The site on this target, a DNA-binding XRE family transcriptional regulator from Oscillospiraceae, poses a problem of mixed chemistry. Acidic and basic side chains lie among a few hydrophobic ones, spread over helices and loops. A binder has to cover the nonpolar surface while leaving nearby charges either paired or in water.

Target sequence: MRGDRLADLRKDKGLTQQDLANELNISYHTISSYETNRSNPDDEMKIKIARIFDVTLDYLLGLIDEQVSFRRDNPVDLTEEGLIRAISEKHRELGEYMELLREVHKSKE

Starting nanobody (VHH): QVQLVESGGGLVQAGDSLTLSCAASGRTFSAYSMGWFRQHPGKEREFVASISSSDGRTYYADSVKGRFTISRDDVKNMVYLQMNSLKPEDTAVYYCAATLIAYGAISESDFAYWGQGTQVTVSS

The predicted pose of the binder on its target:
């Protein structure tokens, strides 16, 4: 995880290391170690951090440089109906990206 | 650190309205998503309503939709639960809760801070 991005996100929200440590039920020394890359949180902790700051894991891990918010209107509903709805929304989102890609391709012609 | 204190509970008649208040203390209240939970006698705490810190979006349990409204005042560090058309099954201890999760906080495990609770009793 990019500890520098964690520190920046925390500061942008006006939070101290202790504020974040209290929320996550860990010591502020652990937060400091994450922010200086002396230790790395587990996957469950990374997901919780991403939910707190409304960022993608790709941004936190350094796979992309753009900070993108992917809002979820609701947590995933694990009923059959809820899963069908979530799948339908993802399919619609894919279609939107395919349309944007087609527009970019046209601009290169 | 956030400290939460609920108020406004009491005994009311079925069909009445009641407003619960939650006073929050501590730094950066606007960074916290806020919620209301309730606990019926002998049962687990259940979600009632929440309001996101990121955009003010609201979420409601199906049992209270259309009757209850959550709101917040970031200047006064207050959260409110307006409860209309109260029913005997709304009788519970109501808890205010807070989390830094930016949106979509509806699970008890999403919330890090809790108030002491205020009793609401709805008589038939």

Residues are numbered sequentially along each chain, not by an antibody scheme. Every structure and binding effect described here is computed, not measured. Each round edits the parent sequence, the best design up to that point, and is compared with it. Residues belong to the binder unless marked as the target's.

At the start, CDR3 lies across the target's helical residues E23, R51 and I52 and reaches its loop around F70. CDR1 meets target G14 and D19, while CDR2 contacts target D73.

## Round 1: L100→F + Y113→G

In CDR3, L100 packs against target L15, E23 and I52, with a backbone hydrogen bond to that glutamate. Y113 only grazes target D19, N22 and E23. Computed binding goes down. F100 keeps the leucine's contacts and adds target D19, and T28 settles against target L15, but G113 has no lasting partner. Either the bulkier ring or the more flexible glycine could be responsible.

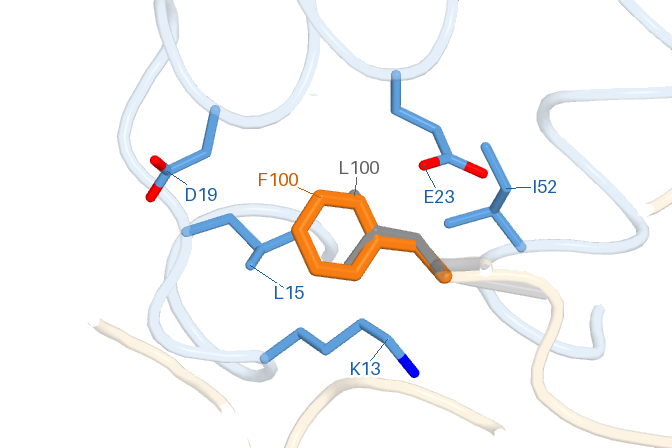
L100→F beside target L15, D19, E23 and I52, with the old binder overlaid on the new pose; the old side chain is gray, the new one orange and target residues blue. Dashes in these pictures mark polar contacts in a single prediction; a bond that most other predictions lack is treated as absent in the text.

## Round 2: L100→I

This edit alone replaces the leucine lying against target L15, E23 and I52. Computed binding goes down sharply, and no reliable pose emerges. Isoleucine has the same size and similar hydrophobicity but branches nearer the backbone, so shape probably matters here.

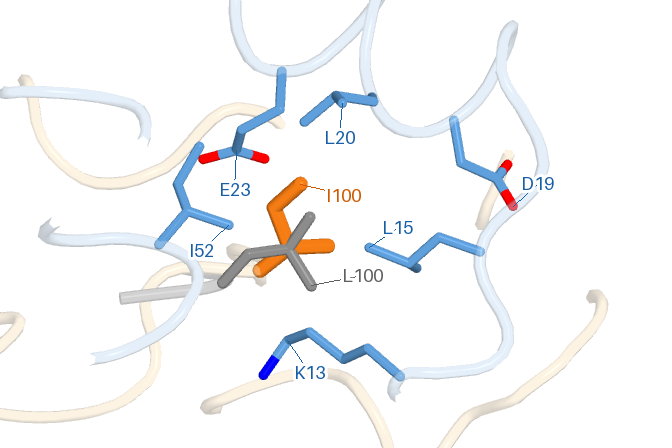
L100→I with target L15, L20, E23 and I52.

## Round 3: D110→Q

D110 in CDR3 forms a salt bridge with target R51. The result is a large drop in computed binding. Q110 merely brushes target E23 and R51, and new packing between T28 and target G14 does not compensate. A neutral amide is apparently a poor substitute for a carboxylate facing this arginine.

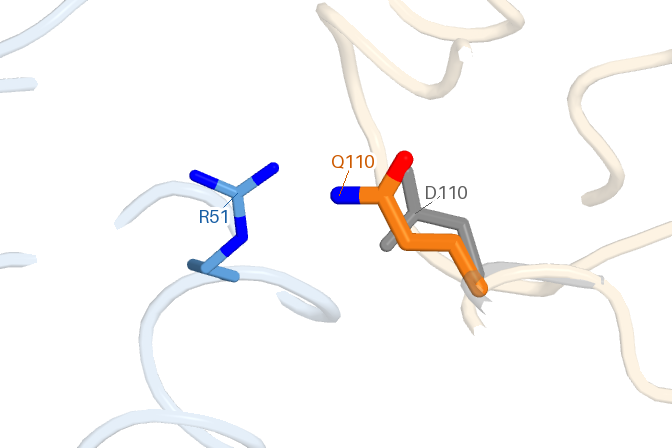
D110→Q near target R51, with the old binder overlaid on the new pose.

## Round 4: S52→D + Y103→W

S52 in CDR2 has no regular partner. Y103 in CDR3 rests on target D54, F70, R71 and R72 and hydrogen-bonds to the target backbone at F70 and R72. Computed binding goes up, and both edits enter the parent sequence.

W103 packs against target D54, F70 and R72, exchanging the backbone bonds for a hydrogen bond to that aspartate. An indole offers both a broad face and an NH donor, which plausibly suits this patch. D52 makes no stable contact, though the pairing leaves its share unknown.

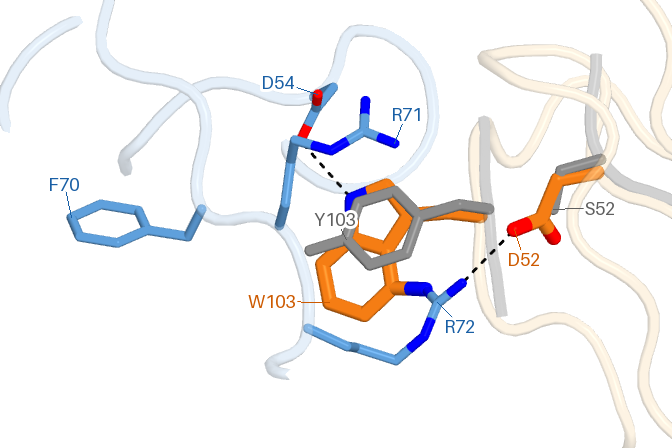
Y103→W and S52→D with target D54, F70, R71 and R72.

## Round 5: D52→T

D52 in CDR2 has no persistent contact in the parent sequence. With threonine there, computed binding goes down. T52 also finds no partner, and nearby D55 loses a salt bridge with target R71. The aspartate may act indirectly, by shaping the loop or keeping it acidic opposite the target's arginines.

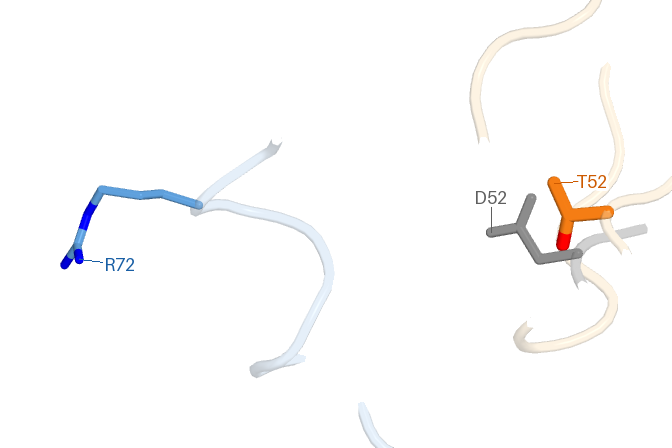
D52→T near target R72.

## Round 6: L100→Q + W103→Y + G104→D

All three sit in CDR3: L100 against target L15, E23 and I52, W103 against target D54, F70 and R72, and G104 just reaching target R51. Computed binding goes a long way down.

Yet polar contacts appear. Q100 adds hydrogen bonds with target K13 and D19, the D104 backbone bonds to target R51, and D52 pairs with target R71. Y103 lacks the bond to target D54. That loss, or burying an amide among hydrophobic residues, may outweigh the gains, but the edits cannot be separated.

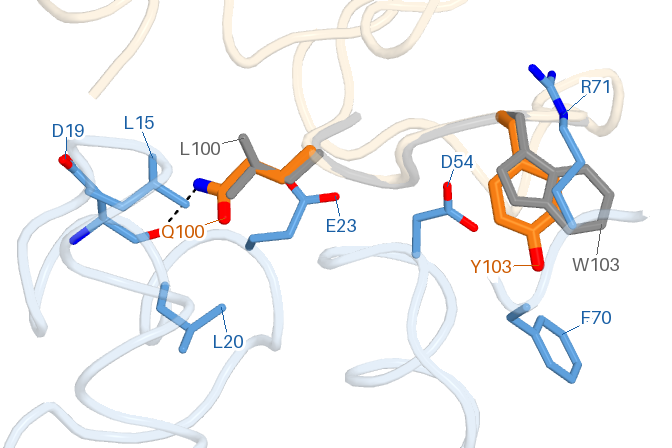
L100→Q and W103→Y with target L15, D19, E23, D54, F70 and R71.

## Round 7: T99→D

T99 in CDR3 hydrogen-bonds to target E23. Computed binding goes down steeply, leaving no trustworthy pose. Aspartate would replace a hydroxyl donor with a negative charge facing another, a likely source of repulsion.

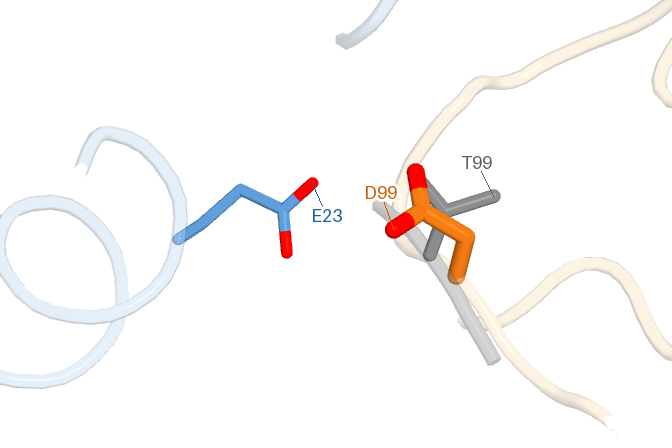
T99→D with target E23.

## Round 8: T99→R

The same threonine, hydrogen-bonded to target E23, becomes a long, basic residue. Here too computed binding falls heavily and the pose is unresolved. Since both charges fare badly, the position probably needs a small donor more than a complementary charge.

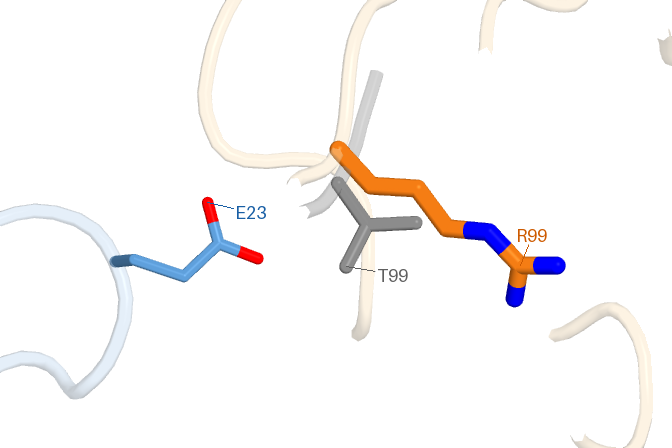
T99→R with target E23.

## Round 9: T28→Q

T28 in CDR1 makes only glancing contact with target G14 and L15. This time computed binding goes up, and Q28 is carried forward. It packs against target G14 and hydrogen-bonds to its backbone, while D52 gains a salt bridge with target R71. The longer side chain seems to reach exposed backbone that threonine cannot.

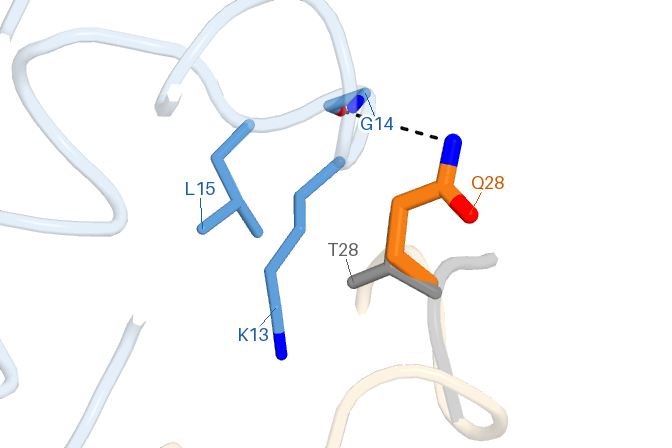
T28→Q with target K13, G14 and L15.

## Round 10: S53→W + D55→W + T99→Y

In CDR2, S53 skims target K13 and D55 pairs with target R71; in CDR3, T99 bonds to target E23. Computed binding goes far down, with no dependable pose. Large rings displace small polar residues throughout, although the earlier results at position 99 suggest that edit might be enough.

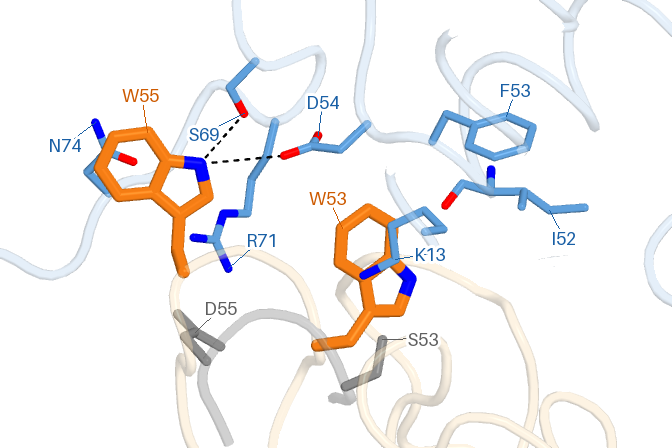
D55→W and S53→W with target K13, I52, F53, D54 and R71.

## Round 11: Q28→T + S54→D + A112→S

Q28 holds the backbone of target G14, S54 in CDR2 hydrogen-bonds to target R71, and A112 in CDR3 lies against target E23. Together the edits send computed binding down.

S112 adds hydrogen bonds to target E23. The binder's new D54 pairs with target R71 but sits close to the target's own D54, a like charge. T28 gives up the bond to target G14, undoing round 9 and probably explaining part of the decline.

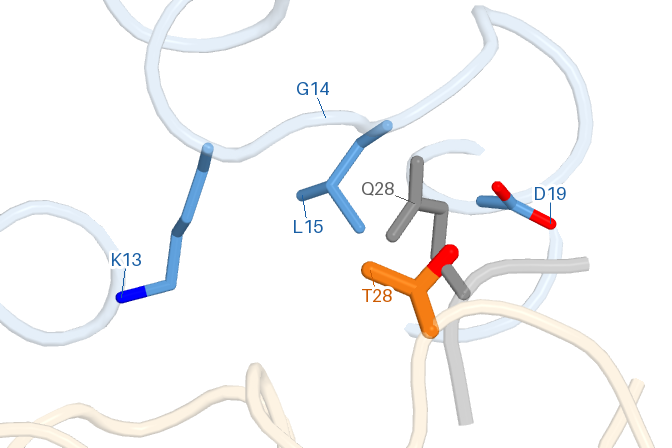
Q28→T with target K13, G14, L15 and D19.

## Round 12: D52→G + S54→N

Both CDR2 residues engage target R71, D52 by a salt bridge and S54 by a hydrogen bond. Computed binding goes down. G52 has no settled contact and N54 only skims target K13 and D54, so releasing the arginine is the likely cost.

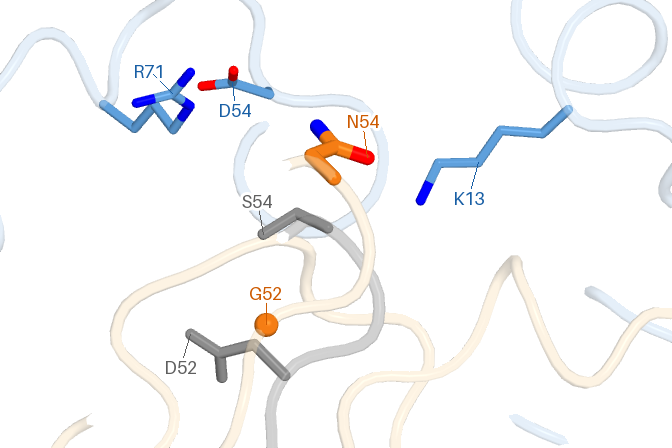
S54→N and D52→G with target K13, D54 and R71.

## Round 13: L100→V + Y113→R

L100 covers target L15, E23 and I52, while Y113 lightly meets target D19, N22 and E23. A large fall in computed binding follows.

V100 loses target L15 and the backbone bond to target E23. R113 engages target N22 and forms a salt bridge with target E23, which now bonds to Y32 instead of T99. A31 gains target K13, but R27 and Q28 lose their bonds to target G14. The new contacts seem to come at the expense of the established ones.

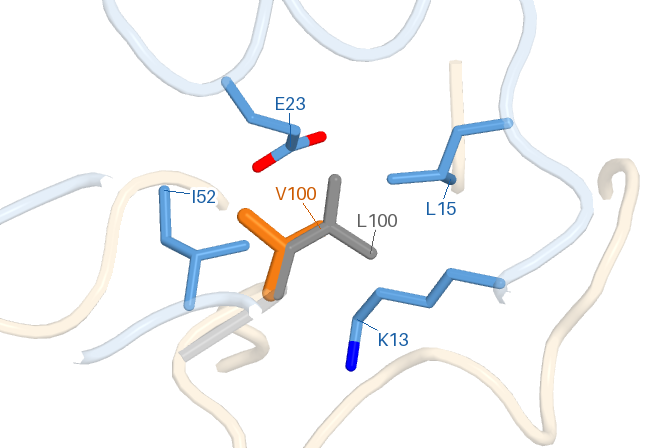
L100→V with target K13, L15, E23 and I52, the old binder overlaid on the new pose.

## Round 14: R27→S

R27 in CDR1 bonds to the backbone of target G14 and forms a salt bridge with target D19. Serine takes computed binding down. It holds no contact, and Q28 also loses its bond to target G14, suggesting that the arginine positions its neighbor. A like-charge approach between R57 and target R71 disappears, without making up the loss.

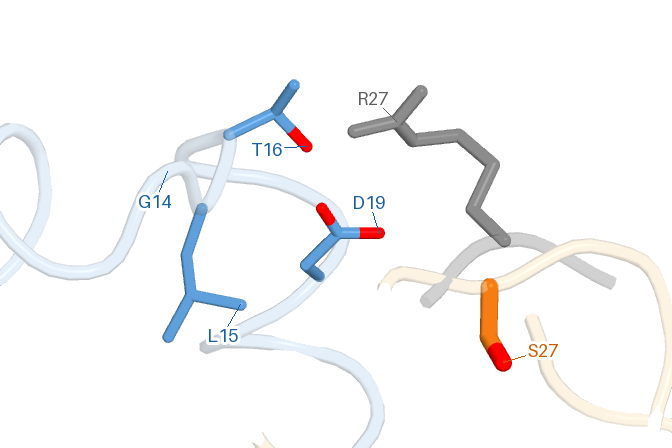
R27→S with target G14, L15, T16 and D19.

## Round 15: A112→G

The methyl group of A112 in CDR3 rests against target E23. Without it, computed binding goes down. G112 has no consistent contact, so lost packing, a looser backbone or both could account for the change.

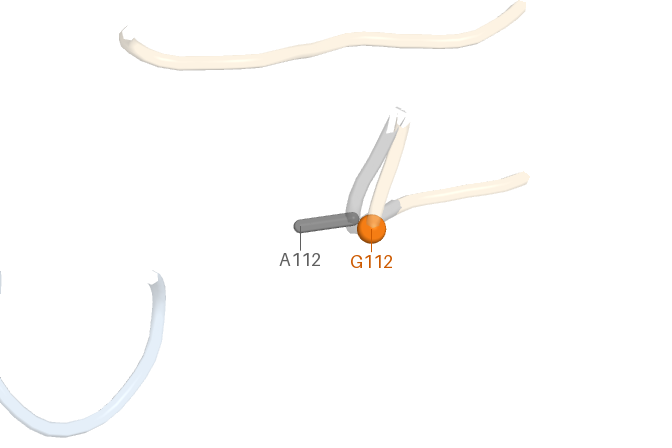
A112→G, with the old binder overlaid on the new pose and no target residue near enough to draw.

## Round 16: Y59→N + A112→P + Y113→F

Y59 in CDR2 scarcely reaches target R71. A112 packs against target E23, and Y113 grazes target D19, N22 and E23. Computed binding goes up, and the parent sequence takes all three edits.

P112 keeps the contact with target E23, F113 packs against target N22 and E23, and framework Q1 now meets target N22. N59 has no regular partner. Proline may stiffen the loop while phenylalanine sits closer to the helix, but no edit can be credited alone.

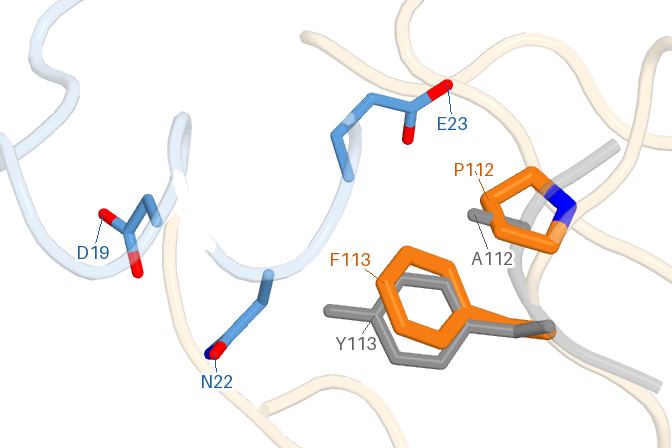
Y113→F and A112→P with target D19, N22 and E23.

## Round 17: R27→L + A31→Y + T99→I

R27 holds target G14 and D19, A31 in CDR1 brushes target K13 and L15, and T99 bonds to target E23. Computed binding goes down greatly, and no credible pose remains. Leucine and isoleucine cannot make the side-chain hydrogen bonds they replace, which probably matters; the effect of Y31 is unknown.

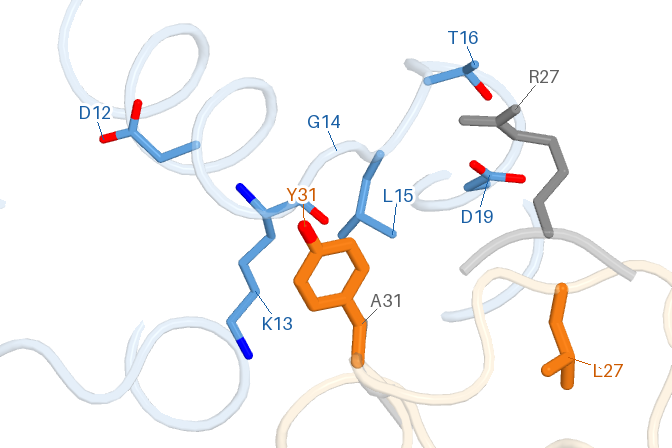
A31→Y and R27→L with target K13, G14, L15 and D19, the variant overlaid on the earlier design's pose.

## Round 18: A31→M + G104→P + F113→Y

A31 lightly contacts target K13 and L15, G104 does the same with target R51 and R71, and F113 packs against target N22 and E23. The combination brings computed binding far down.

M31 gains packing with target K13, I101 with target K48, and Y113 adds a bond to the backbone of target E23. However, Q28 stops packing against target G14, and W103 against target D54. P104 stays marginal to target R51 and may distort the loop beside the tryptophan, though the contacts do not clearly explain so large a drop.

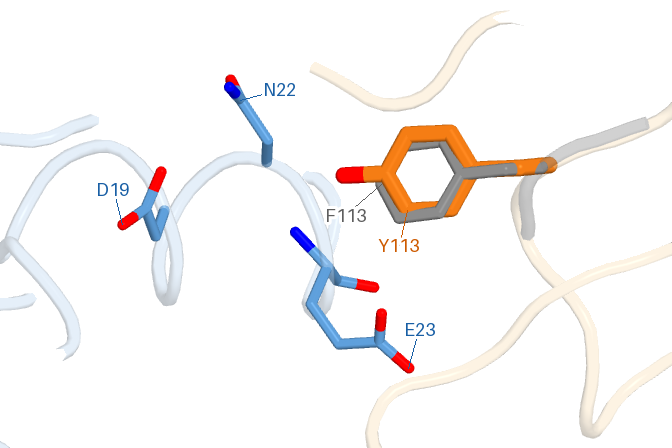
F113→Y with target D19, N22 and E23.

## What this target wants

The best design comes from round 16 and carries T28→Q + S52→D + Y59→N + Y103→W + A112→P + Y113→F. Its predicted binding is far above that of the starting nanobody, and its interface is modelled with confidence.

Final sequence: QVQLVESGGGLVQAGDSLTLSCAASGRQFSAYSMGWFRQHPGKEREFVASIDSSDGRTNYADSVKGRFTISRDDVKNMVYLQMNSLKPEDTAVYYCAATLIAWGAISESDFPFWGQGTQVTVSS

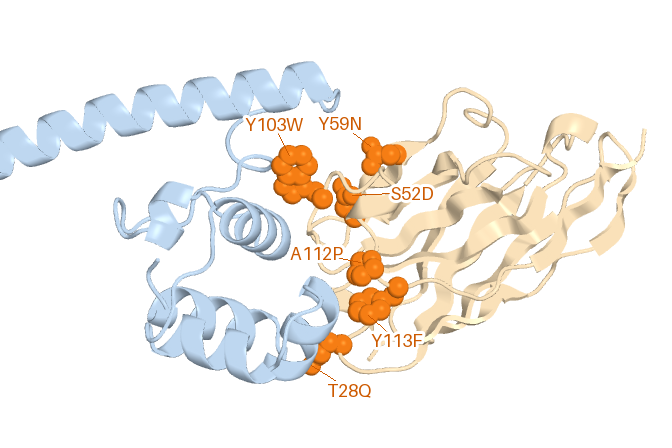
The final complex, with the target pale blue, the binder pale orange and side chains that differ from the start as orange spheres.

The predictions favor a precisely fitted CDR3. Position 99 needs a small hydroxyl donor for target E23, position 100 the shape of leucine against target L15 and I52, and position 110 an acid for target R51. I101 and the A102 backbone also hold that arginine, though neither is varied. Tryptophan at 103, against target D54 and F70, and proline and phenylalanine at 112 and 113, along target N22 and E23, are favored only as parts of combined edits.

In the other loops, the predictions favor long donors at 27 and 28 for the backbone of target G14, with R27 also pairing with target D19. They prefer an acid at 52, facing target R71.

The changes to avoid are replacing T99 or L100, neutralizing D110, shortening R27 and putting glycine at 112. Replacing G104 also looks risky, though it is never tested alone. Extra hydrogen bonds or salt bridges are a poor guide here, since several variants gain them and still lose computed binding.